The target is a protein annotated as an aldolase, from the bacterial order Hyphomicrobiales. The site is a mostly helical surface where exposed hydrophobic side chains lie among charged ones, and the binder is a nanobody. None of these binders has been made or tested: structures and binding effects alike are predictions.

Target sequence: MTTFDERERAFEKKFEHDQELQFKANARRNKMLGLWAAGLMGKTGADAEAYAKELVVADMEKPGHHDVVEKLVKDLAAAGKPTEDHTIRKQSERLLVDAKAQIMNETR

Starting nanobody: QLQLVESGGGLVQAGGSLRLSCTASGSALLMGWFRQGPGKEREFVAVILIKTGKTYYVDSVKGRFTISRDNAKNTLYLQMNSLKSEDTAVYYCAAVDDDDIEKLYWGKGTRVTVSS

Modelled complex:
Amino acid sequence: MTTFDERERAFEKKFEHDQELQFKANARRNKMLGLWAAGLMGKTGADAEAYAKELVVADMEKPGHHDVVEKLVKDLAAAGKPTEDHTIRKQSERLLVDAKAQIMNETR
Amino acid sequence: QLQLVESGGGLVQAGGSLRLSCTASGSALLMGWFRQGPGKEREFVAVILIKTGKTYYVDSVKGRFTISRDNAKNTLYLQMNSLKSEDTAVYYCAAVDDDDIEKLYWGKGTRVTVSS
Repeated sequence: MTTFDERERAFEKKFEHDQELQFKANARRNKMLGLWAAGLMGKTGADAEAYAKELVVADMEKPGHHDVVEKLVKDLAAAGKPTEDHTIRKQSERLLVDAKAQIMNETR
Repeated sequence: QLQLVESGGGLVQAGGSLRLSCTASGSALLMGWFRQGPGKEREFVAVILIKTGKTYYVDSVKGRFTISRDNAKNTLYLQMNSLKSEDTAVYYCAAVDDDDIEKLYWGKGTRVTVSS
């Protein structure tokens, strides 16, 4: 019987070496981050989903997360809800943890 | 399930040109090229956003490589000019399905060898 600790360690090891798993986790995190930001901007339904998709696309364009954070800083400020870079980065990090946990449960 | 088929790889002298093609079996949100050189990890080369036509390149290929797409043929191209020995790699076509943005699809790759 595998303990939670053993299962978590096995998943983190697989995640480090599996580019498709990394891509999936990053895409899911960016979708959740985009929905979070869309909510702050008052977007709902299809508009919120479209914004989240824009954010996923932004992360795919260049290596690194910088372009996503820059887009969020700009868009939130334009919507009258200015949000600092470090706040967005912390939210993004928390959501990545959530995305990995979700994917781990899907791959049991 | 999106299928990607590359062609156009081969042996070319430094300073030469080569054009890679990738035909997709369906629609994509974005398509791009990655490459894996000897003993290296796969790295990003270029991407094109299908709806807008917006393109992005890794710095080492800017001005030398051009990504483009023929919508009628559902075919992605990479025009590679002024080739250098460090461009030697297996080049992979990649795409993101418009309906499943969490999944990255890959082709089998096409080998490019640049000789001096």

Numbering is sequential along each chain, with no antibody scheme applied. Initially, the binder's first variable loop, CDR1, rests on target K53, V57 and M60. CDR2 and the strand after it meet target V57, E61 and K62, while CDR3 reaches target F23, K24, R28, K53, V56 and M60.

## Candidate 1

What does L29→N + L30→M do in CDR1?

Predicted affinity is lower, so the start remains the running best. The leucines cover target K53, V57 and M60, and the candidate cannot be placed reliably. Polar asparagine may suit that surface poorly, though the methionine could also contribute.

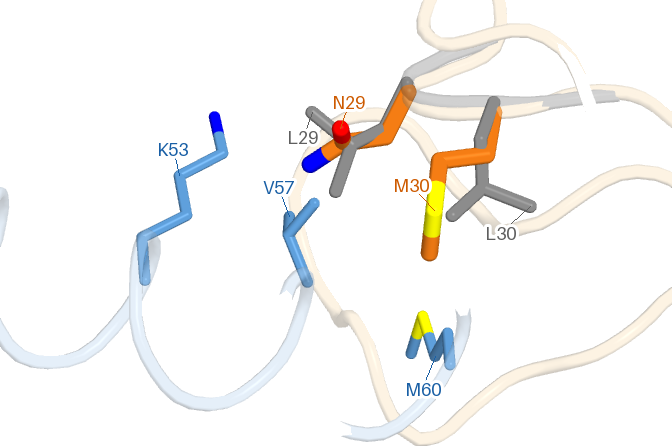
L29→N + L30→M on the earlier pose, with old side chains gray, new ones orange, and target K53, V57 and M60 blue. Only one of the repeated predictions is pictured each time, with dashes for its possible hydrogen bonds; the text goes by what most predictions agree on, which may be fewer bonds.

## Candidate 2

How does L29→F + L30→A + L49→I + D100→N, spanning all three loops, fare?

It comes out far ahead in the prediction and becomes the running best. Binder F29 keeps the contacts with target K53 and V57, A30 moves from target M60 to V57, and I49 holds target V57 while trading E61 for E54. Position 100 makes no lasting contact either way.

The pose shifts, bringing binder framework residue F44 onto target M60 and E61, and binder V47 onto target V57. The smaller alanine may allow this settling, but no replacement can be credited alone.

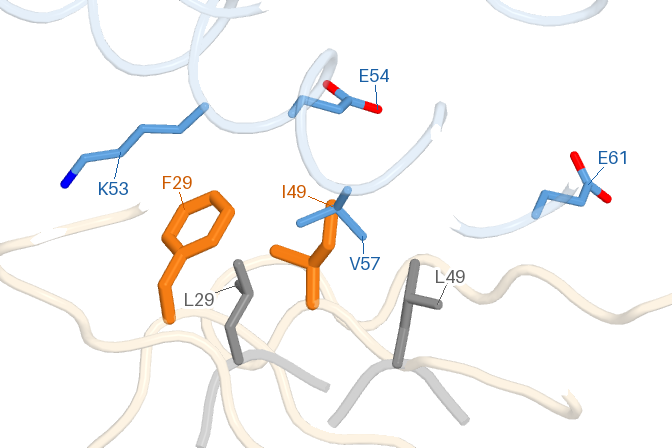
L29→F and L49→I beside target K53, E54, V57 and E61.

## Candidate 3

Does adding a hydroxyl in CDR1, F29→Y, matter?

It is predicted to be harmless but no help, and F29 stays. Either ring lies against target K53 and V57, suggesting that the ring is what counts. Elsewhere, binder D98 loses its backbone hydrogen bond to target K53, and binder D59 nears the similarly charged target E61.

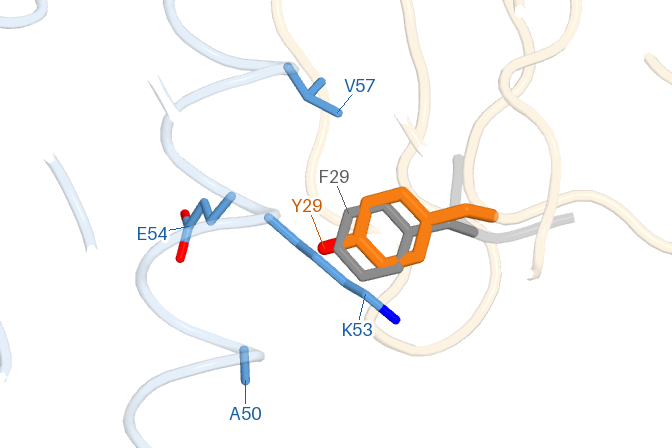
F29→Y with target A50, K53, E54 and V57.

## Candidate 4

What happens with I101→R in CDR3?

Predicted affinity is much lower, and I101 is retained. The isoleucine nestles against target K53 and V56, whereas arginine yields no dependable pose. It probably brings too much length and positive charge to a spot flanked by target lysines.

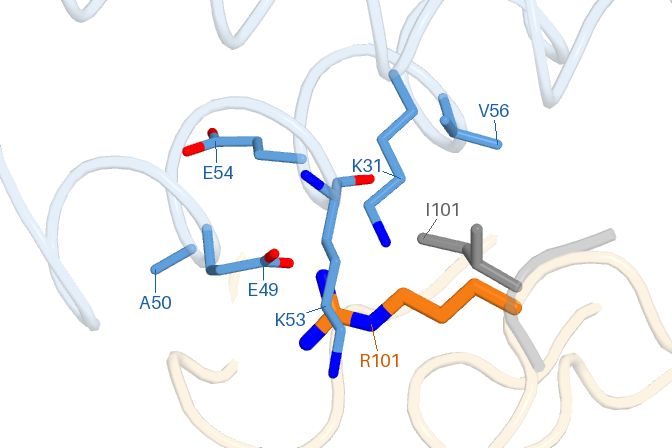
I101→R overlaid on the earlier pose, near target K31, K53 and V56.

## Candidate 5

What comes of I49→F + E102→G + K103→G + L104→N, in CDR2 and CDR3?

The set is predicted to be very harmful and is dropped. In the running best, binder E102 forms a salt bridge with target R28, L104 covers target F23 and M60, and I49 meets target E54 and V57. No convincing complex emerges for the candidate. Lost charge pairing, lost hydrophobic cover, a floppier loop and crowding at 49 are all possible causes.

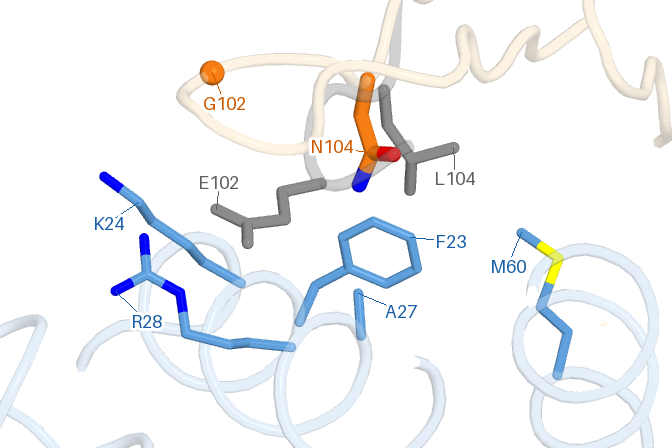
E102→G and L104→N on the earlier pose, with target F23, K24, R28 and M60.

## Candidate 6

And K51→D + D98→E + N100→D + L104→F, in the same two loops?

This falls far behind in the prediction, leaving the running best unchanged. Binder K51 and N100 have no regular partners, but D98 makes a backbone hydrogen bond to target K53, and L104 sits on target F23 and M60. The new pose is too uncertain to show whether added negative charge or larger side chains are responsible.

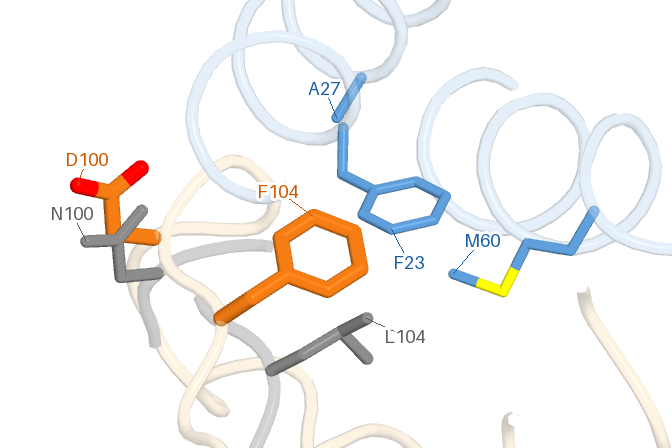
L104→F and N100→D with target F23, A27 and M60.

## Candidate 7

What does V96→L change at the base of CDR3?

Predicted affinity is higher, making this the running best. Valine touches only target M60, while the longer leucine also reaches target F23, plausibly burying more of this hydrophobic patch. Binder K103 also gains a salt bridge with target E20.

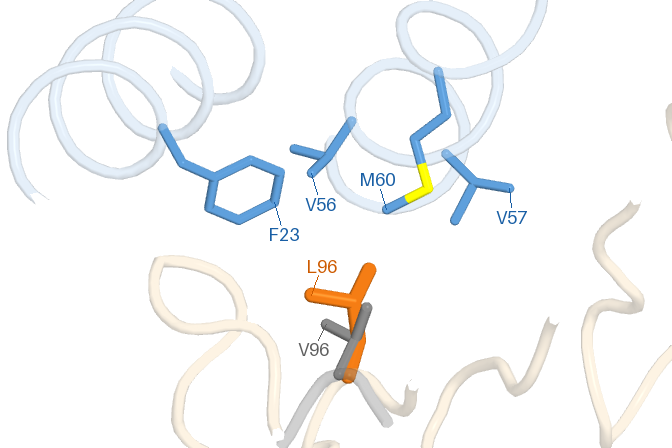
V96→L among target F23, V56, V57 and M60.

## Candidate 8

How about Y56→A + L104→M, just past CDR2 and late in CDR3?

The prediction is about level, and neither is kept. Binder Y56 hydrogen-bonds to target E54 and lies across V57, A58 and E61, of which alanine retains only E61. Meanwhile binder M104 keeps target F23 and, along with binder F34, picks up target M60. These gains may offset the losses, which include the salt bridge from binder K62 to target E61.

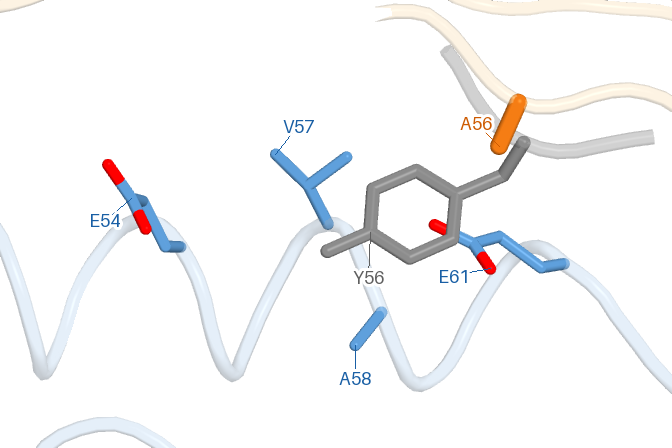
Y56→A facing target E54, V57, A58 and E61.

## Candidate 9

What is the effect of A30→V + L96→I, in CDR1 and CDR3?

The pair is predicted to be very harmful, so A30 and L96 remain. Binder I96 still meets target F23 and M60, and V30 only grazes target V57 and M60. The losses lie elsewhere: binder V47 leaves target V57, and binder I49 and K54 lose target E54. Side chains that branch next to the backbone may nudge this region away.

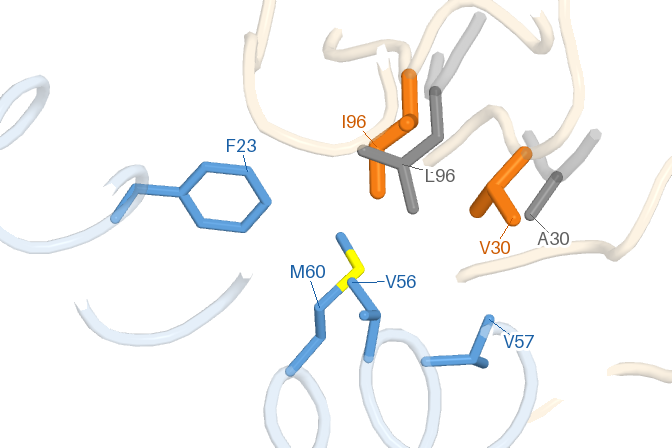
A30→V + L96→I near target F23, V56, V57 and M60.

## Candidate 10

Where does F29→H + I49→V, in CDR1 and CDR2, land?

It comes out behind in the prediction and is set aside. The more polar histidine keeps target K53 but loses V57, and the shorter valine keeps target V57 but loses E54. Salt bridges from binder K54 and D98 also disappear. Thinner hydrophobic cover of the helix is a likely cause.

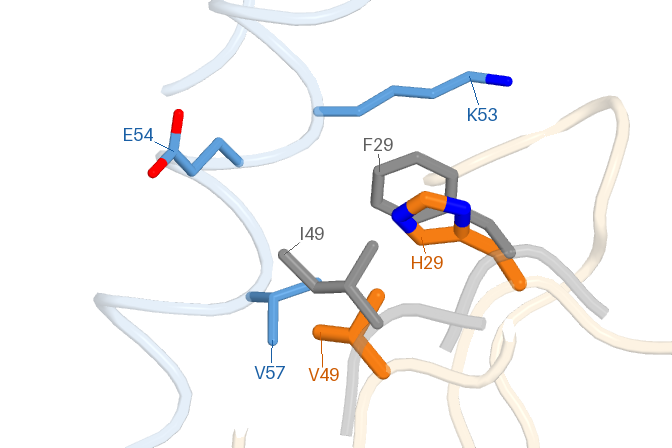
F29→H + I49→V against target K53, E54 and V57.

## Candidate 11

What follows from K54→Y + L104→D, in CDR2 and CDR3?

Predicted affinity drops sharply, and the running best stands. Binder K54 pairs with target E54 and binder L104 leans on target F23, but the candidate has no trustworthy pose. Tyrosine cannot make that salt bridge, and aspartate is a poor partner for a hydrophobic ring, so either could be responsible.

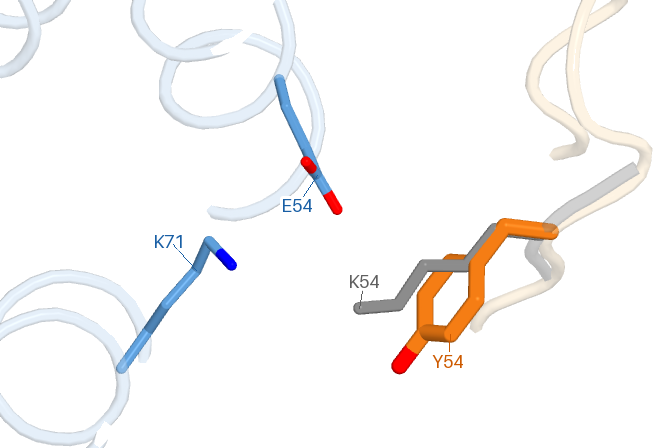
K54→Y superimposed on the earlier pose, with target E54 and K71.

## Candidate 12

How does CDR3 respond to D97→L + I101→V?

The pair is predicted to be helpful and joins the running best. Position 97 has no consistent target contact before or after. The smaller V101 keeps target K31 and K53 while giving up V56, and binder E102 gains a salt bridge with target K31. The loop may sit more favorably, through either replacement or both.

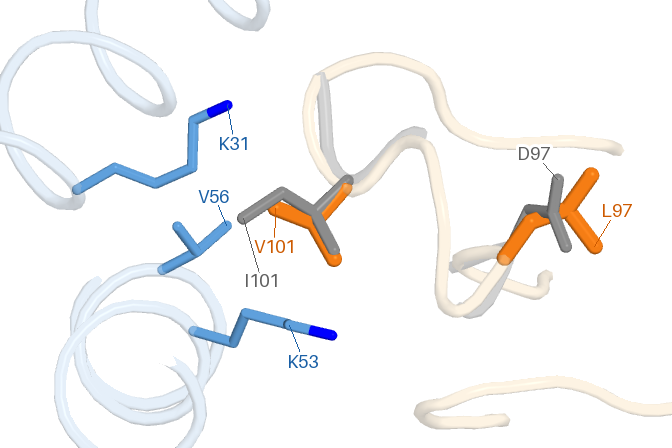
D97→L + I101→V with target K31, K53 and V56.

## Candidate 13

Does an unbranched side chain at the CDR3 base, L96→M, make a difference?

Predicted affinity hardly moves, and leucine stays. Methionine exchanges target F23 and M60 for V57, while binder K54 and Y56 lose their polar links to target E54. The contacts do not explain why this costs so little.

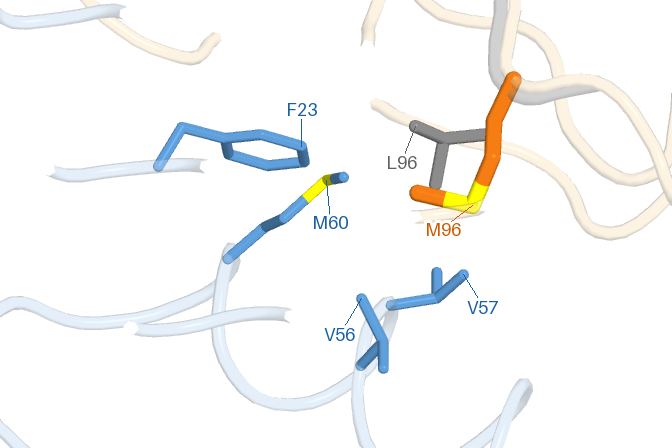
L96→M beside target F23, V56, V57 and M60.

## Candidate 14

What about a larger ring just past CDR2, Y56→W?

The two tie in the prediction, so tyrosine is retained. Tryptophan preserves the contacts with target V57, A58 and E61, and rests against target E54 instead of hydrogen-bonding to it. Its broader surface may compensate for that bond.

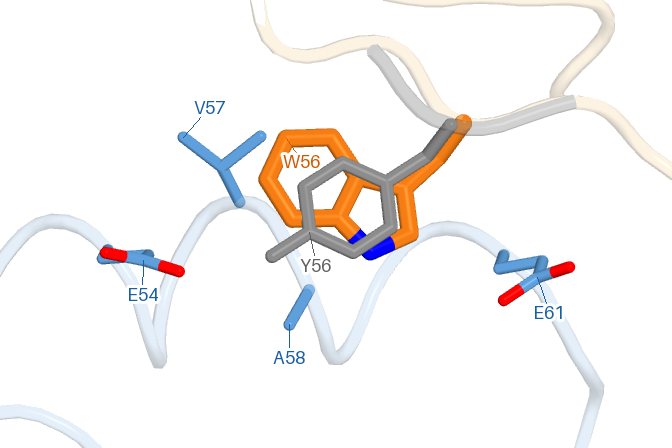
Y56→W over target E54, V57, A58 and E61.

## Candidate 15

How does F29→L + Y56→N, in CDR1 and beyond CDR2, compare?

Predicted affinity is lower, and both rings stay. Leucine holds target V57 but not K53. Asparagine keeps only target E61, hydrogen-bonding to its backbone. The nanobody repositions, gaining some contacts but taking binder F44 off target M60 and E61, and binder E41 off target Q19. Since alanine at 56 is tolerated in candidate 8, losing that ring may not be the whole explanation.

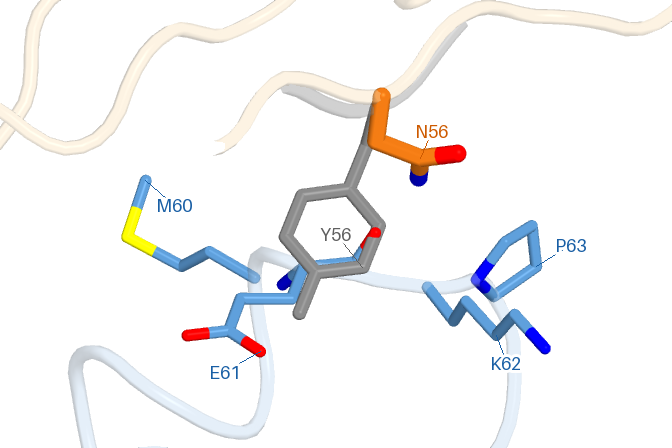
Y56→N, with the old binder laid onto the new pose, near target M60, E61, K62 and P63.

## Candidate 16

What results from F29→Y + A30→V + D98→A + V101→W, in CDR1 and CDR3?

It trails far behind in the prediction and is discarded. Binder A98 lacks the aspartate's salt bridge and backbone hydrogen bond to target K53, and Y29 loses target V57, although W101 adds target V56. Binder V47 and I49 lose the same contacts as in candidate 9, which shares A30→V. That casts suspicion on the valine without isolating it.

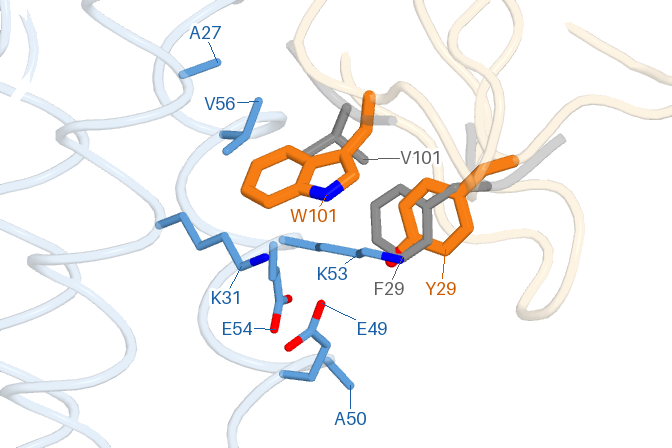
V101→W and F29→Y near target K31, K53, E54 and V56.

## Candidate 17

Does restoring a starting residue in CDR3, N100→D, alter anything?

It is predicted to be harmless, with no gain, and N100 stays. Neither side chain engages the target steadily, which probably explains why the charge matters so little.

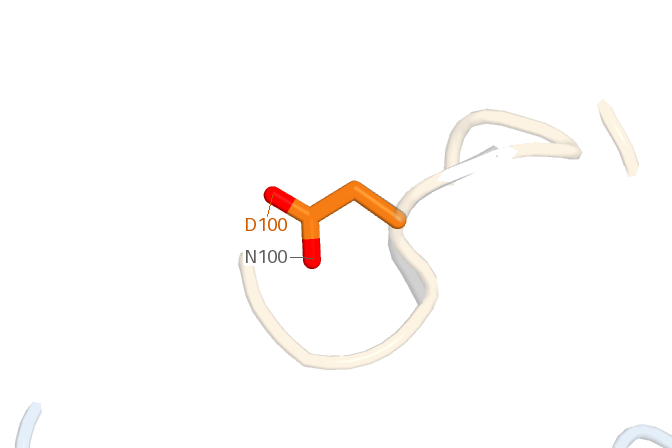
N100→D, with no target residue close enough to draw.

## What the target asks of a binder

The overall best is candidate 12, far ahead of the start in the prediction. It carries L29→F + L30→A + L49→I + V96→L + D97→L + D100→N + I101→V.

Its sequence: QLQLVESGGGLVQAGGSLRLSCTASGSAFAMGWFRQGPGKEREFVAVIIIKTGKTYYVDSVKGRFTISRDNAKNTLYLQMNSLKSEDTAVYYCAALLDDNVEKLYWGKGTRVTVSS

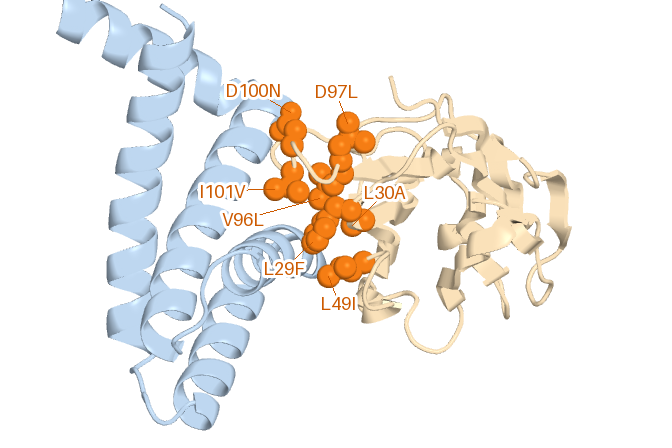
The whole final complex, with the target pale blue, the binder pale orange and side chains that differ from the start as orange spheres.

The predictions favor hydrophobic cover over target F23, V57 and M60. On the binder, that means phenylalanine or tyrosine at 29, a small residue at 30, isoleucine at 49, and leucine or methionine at 96 and 104, supported by framework F44 and V47. Several of these preferences are inferred from combined replacements. Position 56 accepts tyrosine or tryptophan, and 100 accepts asparagine or aspartate.

Around this core, the favored design matches the target's charges: binder D98 with target K53, E102 with target R28 and K31, K103 with target E20, K54 with target E54, D59 with target K62, and binder K62 with target E61. Binder position 101 suits a compact hydrophobic side chain.

The clearest thing to avoid is arginine at 101. More tentatively, the predictions disfavor valine at 30, asparagine or histidine at 29, polar or acidic residues at 104, and removal of the binder's acidic side chains at 98 and 102.